# Design review: a two-helix interface on a thymidylate kinase-like domain

## The target and its site

The target is a thymidylate kinase-like domain-containing protein from the DPANN group of archaea. Thymidylate kinases add a phosphate to dTMP, a step on the way to a DNA building block. The structures and the binding outcomes described here all come from computation; none has been measured.

Target sequence: MKVIEFMGMPRAGKSTQFELVETVLSYAKKKKVRCLYEAVRNCPLDRKDRFQYNSWSLHHTINRLMEARMQDVDYILVERGIWDHAAFSIALYFDGKISKQQYLAQRRYCKGFGFLEDTVLAFFIDPETSVEREQKYHNQQGIVTNINFLSYLFEAYKRTIKKVEQKICIIDSSKPLEENTEEIFSHIEQL

The binder is an 88-residue helical miniprotein, and it begins as this sequence: MLEDLQELKKQAKKAAKNSKLSSTHKELLEVIIEIAEAMEKEAKREDKEDFENLSPDEKRRRRRRRGRRRRIIRILFRIVFWIANQVR

The site is formed by two target helices. One, running roughly from Thr16 to Lys29, offers a mostly uncharged strip (Leu20, Thr23, Val24, Tyr27, Ala28) with Glu19 and Glu22 nearby and Lys29 at its end. The other, from Leu177 to Glu189, is rich in acid: Glu178, Glu179, Glu182 and Glu189, with Phe185 among them. The binder meets this surface with its second and third helices. Each step below is compared with the reference, the best design so far.

## Helix 2 along the target's Tyr27

The first step is Ala38Tyr/Ile75Val. With both in place, the binder is predicted to match the reference, which stays as it was. Position 38, on helix 2, lies against the target's Tyr27 as either Ala or Tyr. On helix 3, Ile75 rests on the target's Thr16 and Leu20, while the shorter Val75 makes only loose contact there. Any cost of that trimming is not visible in the pair.

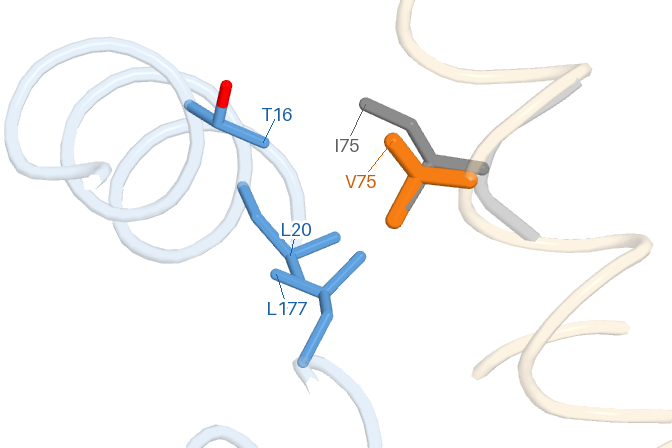
Ile75Val in close-up, with the old side chain gray, the new one orange and the target's Thr16, Leu20 and Leu177 blue. Dashes in these pictures mark polar contacts in a single prediction; a bond that most other predictions lack is treated as absent in the text.

The next step is Leu28Val/Ala38Leu. This variant is predicted to bind the target far worse, and the reference is kept. Position 28 has no steady target contact before or after, and Leu38 still touches the target's Tyr27. Around them, though, Val31 loses Val24, Glu34 trades Ala28 for a salt bridge with Lys30, and Ile35 loses Tyr27. Bulk at 38 is a poor explanation, since Tyr was tolerated there; the contacts do not say which substitution is responsible.

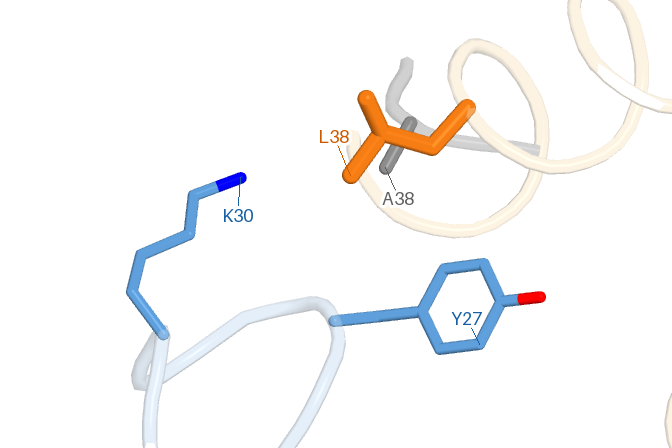
Ala38Leu in close-up, with the target's Tyr27 and Lys30.

Then comes Ile35Val/Phe81Ala. Following this change, predicted binding is essentially unaltered, so the reference stands. Ile35, on helix 2, sits against the target's Thr23, Val24 and Tyr27; Val35 gives up only Thr23. Phe81, on helix 3, has no steady contact with the target, and neither does Ala81. Val probably suffices at 35 because it is still a nonpolar side chain on a largely nonpolar patch.

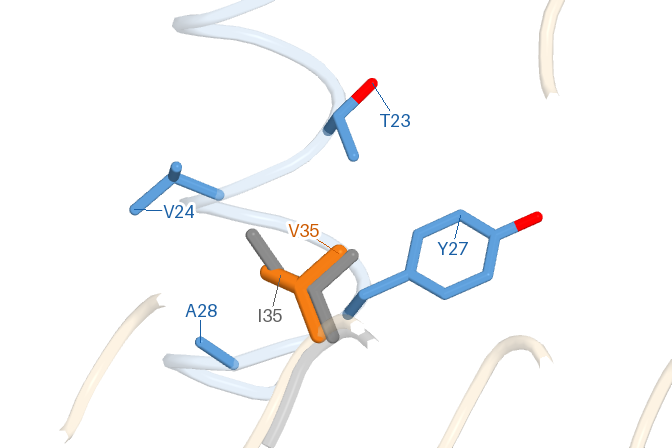
Ile35Val in close-up, with the target's Thr23, Val24, Tyr27 and Ala28.

Met39Trp is tried alone. Bearing it, the binder is expected to bind the target more strongly, and it becomes the new reference. Met39, on helix 2, touches the target's Tyr27; Trp39 covers both Tyr27 and Thr23. Leu28 now reaches Glu182 and Arg69 hydrogen-bonds to Tyr27, while Glu42 loses its contacts with that tyrosine. A likely reason for the gain is that the large aromatic ring offers more surface to Tyr27 and its neighbor.

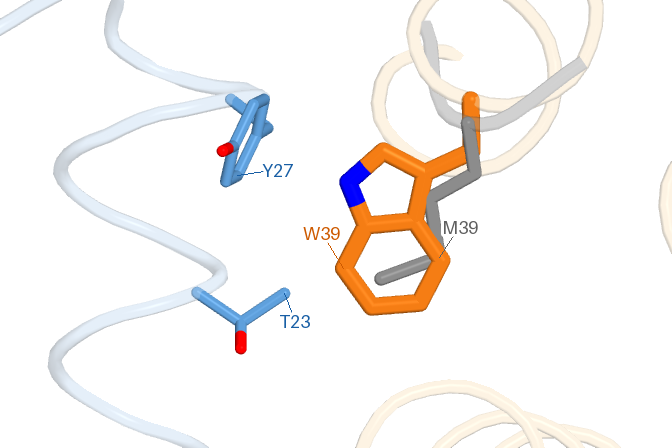
Met39Trp in close-up, with the target's Thr23 and Tyr27.

## Charged edges and the helix 3 tryptophan

Glu27Tyr/Arg69Tyr is next. With both installed, the binder is predicted to prove inferior, and the reference is kept. The binder's Glu27, on helix 2, forms a salt bridge with the target's Lys29 but sits near the like-charged Glu189. Tyr27 of the binder instead hydrogen-bonds to Glu189 and lies against it. Tyr69, on helix 3, keeps the hydrogen bond that Arg69 made to the target's Tyr27. Losing the charge pair with Lys29 may contribute, but the two substitutions are not separated.

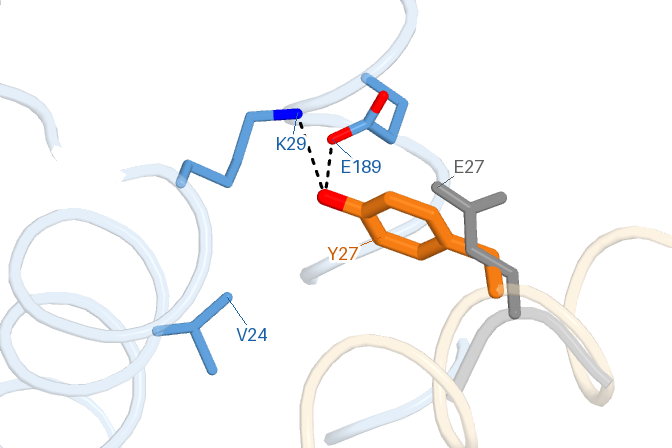
Glu27Tyr in close-up, with the target's Val24, Lys29 and Glu189.

Trp82Phe changes a single residue on helix 3. With it in place, the binder appears, by prediction, to underperform the reference by a wide margin, and is not carried forward. Trp82 lies over the target's Glu178 and Glu179, and Phe82 still touches both. Elsewhere Thr24 loses Glu182, while Ile72 and Ile75 gain contacts. The smaller ring probably covers less of this acidic helix, though the contact list alone would not predict so large a drop.

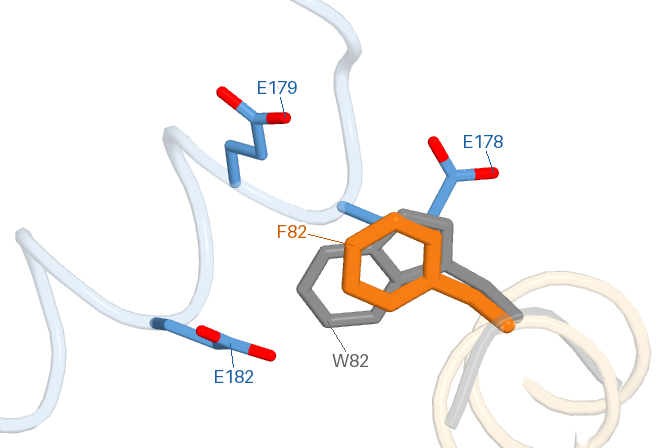
Trp82Phe in close-up, with the target's Glu178, Glu179 and Glu182.

The following step is Lys14Glu/Arg68Lys. The variant is predicted to bind the target about as well as the reference, which stays. Position 14, on helix 1, has no steady target contact with either residue. On helix 3, Arg68 only grazes the target's Glu19, whereas Lys68 settles against it and forms a salt bridge with Glu22. Both residues are positively charged, which plausibly suits this acidic corner equally.

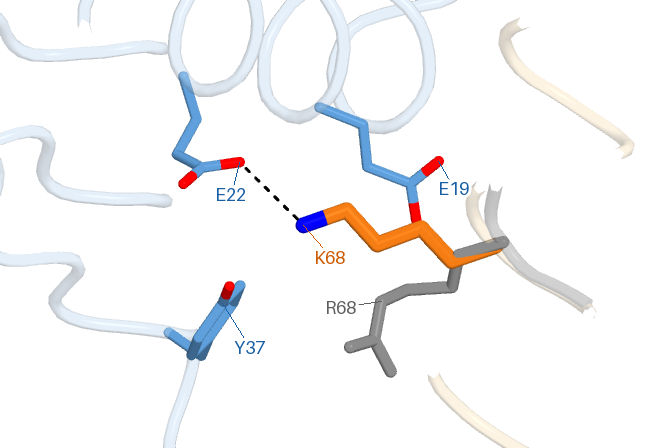
Arg68Lys in close-up, with the target's Glu19, Glu22 and Tyr37.

Val31Leu returns to the middle of helix 2. Following it, predicted binding is about unaltered, and the reference remains. Val31 nestles against the target's Val24 and Ala28; Leu31 keeps both and adds Lys29, and nearby Ile35 gains Tyr27 and Ala28. The added contacts bring no clear benefit, so either nonpolar side chain seems adequate here.

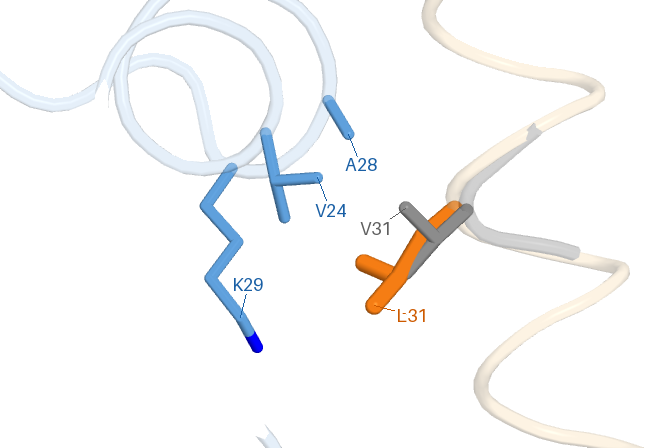
Val31Leu in close-up, with the target's Val24, Ala28 and Lys29.

## Helix 3 between the two target helices

Ile72Val removes one carbon from a helix 3 side chain. Bearing it, the binder is predicted to bind the target far less strongly, so the reference is unchanged. Ile72 has only light contact with the target's Glu19, Leu20 and Thr23, and Val72 actually sits more firmly on Thr23. Ile79 loses Thr181. These shifts do not account for the size of the drop.

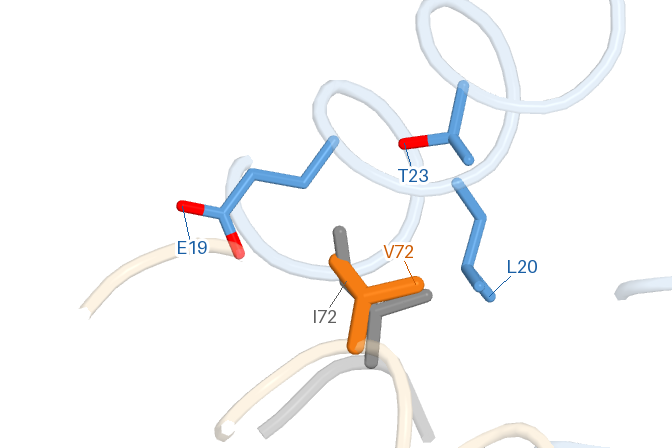
Ile72Val in close-up, with the target's Glu19, Leu20 and Thr23.

Trp82Arg puts a positive charge beside the acidic helix. With it installed, the binder is predicted to prove far inferior, and it is set aside. Arg82 gains a salt bridge with the target's Glu178 but gives up Glu179, and Arg78 loses its own salt bridge with Glu178. The new charge pair seems partly to replace an existing one, while the broad aromatic surface is gone.

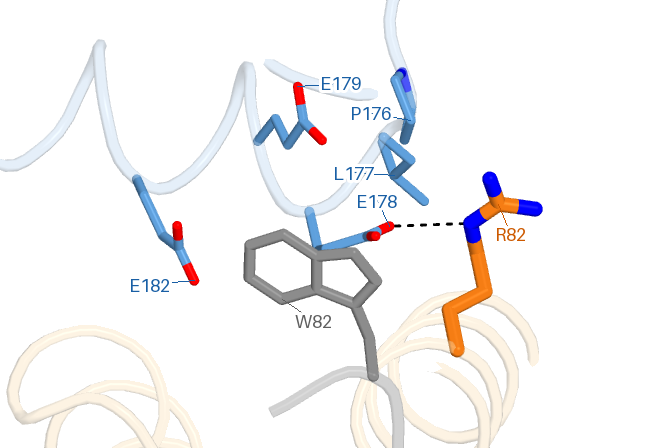
Trp82Arg in close-up, with the target's Pro176, Leu177, Glu178, Glu179 and Glu182.

Val31Phe/Arg78Phe alters both helices. With the pair in place, the binder appears, by prediction, to fall far short of the reference, which is retained. Phe31 holds the target's Val24 and Ala28 and adds Lys29. Phe78 has only slight contact with Glu178, where Arg78 made a salt bridge, and Glu27 loses its pairing with Lys29. An uncharged ring cannot replace Arg78's charge pairing, a plausible part of the loss, but the pair leaves the shares unknown.

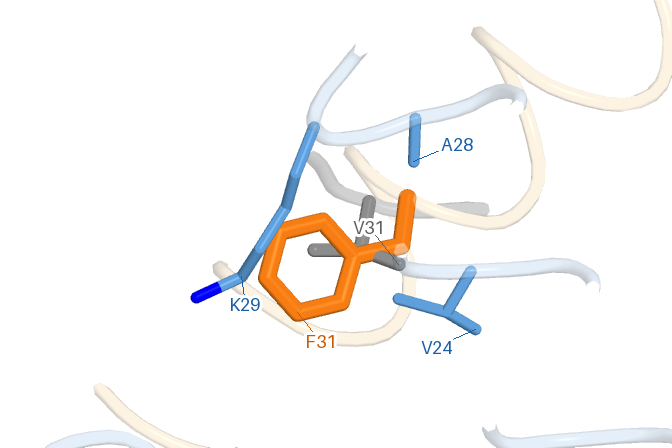
Val31Phe in close-up, with the target's Val24, Ala28 and Lys29.

Next is Trp39Leu/Ile72Leu. This variant is predicted to bind the target far worse, and the reference holds. Leu39 keeps the target's Tyr27 but loses Thr23, and the contacts from Leu28 to Glu182 and from Arg69 to Tyr27 disappear with it. Leu72 sits on Thr23. Losing the aromatic surface at 39 may matter, but position 72 has already proved sensitive by itself, so the blame cannot be divided.

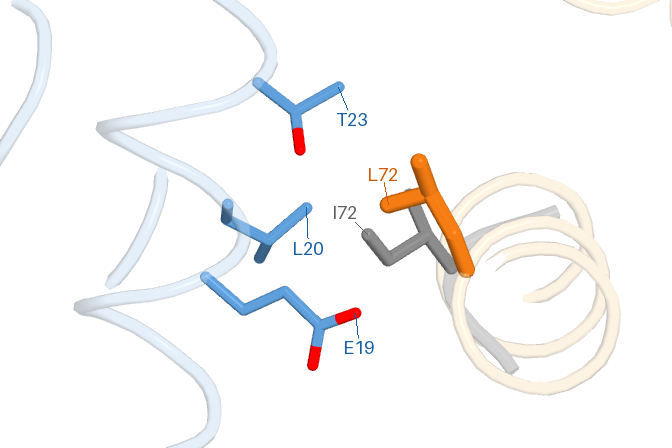
Ile72Leu in close-up, with the target's Glu19, Leu20 and Thr23.

Glu27Tyr/Trp82Leu combines two positions seen before. Following it, predicted binding is sharply reduced, and the reference is kept. The binder's Tyr27 now hydrogen-bonds to the target's Lys29 in place of a salt bridge. Leu82 keeps Glu178 but loses Glu179, and His25 and Leu28 both lose Glu182. Leu lacks the broad ring of Trp, a probable contributor given how Trp82Phe fared, though Glu27Tyr may add to the loss.

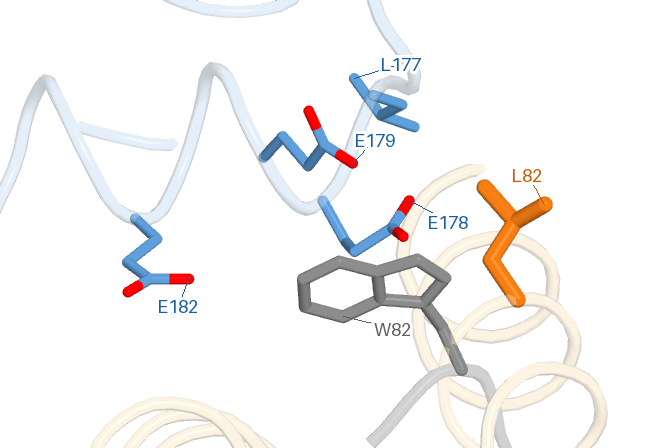
Trp82Leu in close-up, with the target's Leu177, Glu178, Glu179 and Glu182.

## The outer face of helix 2

His25Gln/Glu34Arg changes two polar positions on helix 2. Bearing both, the binder is predicted to bind the target more strongly, and it becomes the new reference. Gln25 preserves the hydrogen bond His25 made to the target's Glu182. Arg34 still rests on Ala28, as Glu34 did, but lies near the like-charged Lys29, and Thr24 loses Glu182. These contacts do not explain the gain, nor show which substitution supplies it.

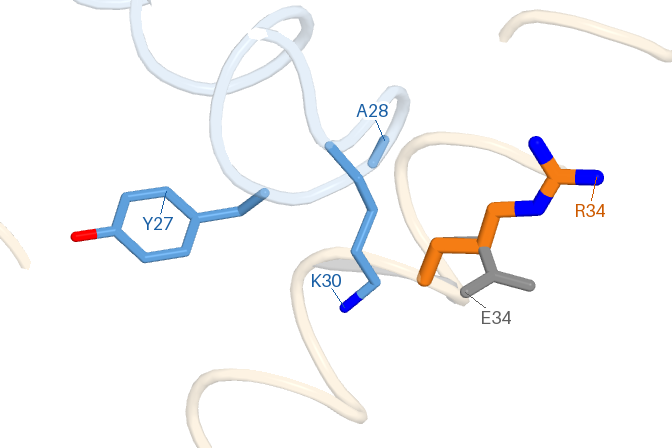
Glu34Arg in close-up, with the target's Tyr27, Ala28 and Lys30.

Arg34Val/Trp82Arg is tried on that background. With both installed, the binder is predicted to prove far inferior, and the reference is not replaced. Val34 keeps Ala28 and sheds the nearby like charge. Arg82 gains Pro176 and a salt bridge with Glu178, but loses Glu179 and Glu182; Gln25 also loses its hydrogen bond to Glu182. Trp82Arg was predicted to be very costly alone, so it probably accounts for much of this loss; the effect of Arg34Val remains unknown.

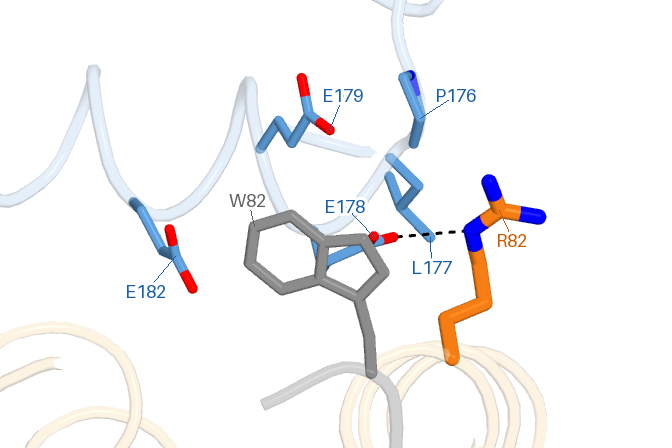
Trp82Arg in close-up on the later background, with the target's Pro176, Leu177, Glu178, Glu179 and Glu182.

## The resulting design and what the site wants

The best design carries His25Gln, Glu34Arg and Met39Trp, and is predicted to bind better than the starting one: MLEDLQELKKQAKKAAKNSKLSSTQKELLEVIIRIAEAWEKEAKREDKEDFENLSPDEKRRRRRRRGRRRRIIRILFRIVFWIANQVR

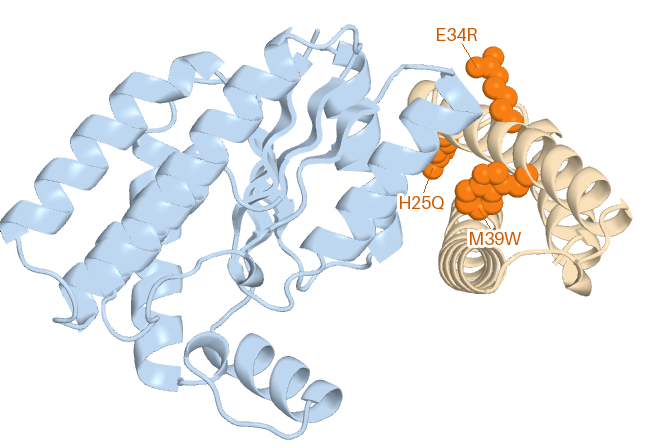
The whole complex, with the target pale blue, the binder pale orange and the side chains that differ from the start, Gln25, Arg34 and Trp39, as orange spheres.

The predictions favor a broad aromatic side chain at two binder positions. Trp82 covers the target's acidic helix, and Phe or Arg alone there is far worse. Trp39 covers Tyr27 and Thr23 and improves on Met; Leu did badly, though only alongside a change at 72. Ile72 should stay: Val alone is far worse, for reasons the contacts leave open.

The nonpolar strip around Val24 and Ala28 is more forgiving. Val and Leu are predicted to serve equally at 31, and Val seems acceptable at 35. At the charged edges, the predictions favor keeping Glu27 opposite Lys29 and Arg78 opposite Glu178, though each was changed only in combination. Position 68 appears to accept Arg or Lys near Glu19 and Glu22. Gln25 and Arg34 are best kept together, since their gain was never divided.

What to avoid, on this evidence, is giving up Trp82's surface for a new salt bridge, or judging a substitution by its contacts alone: several variants kept or gained contacts and were still predicted to bind far worse.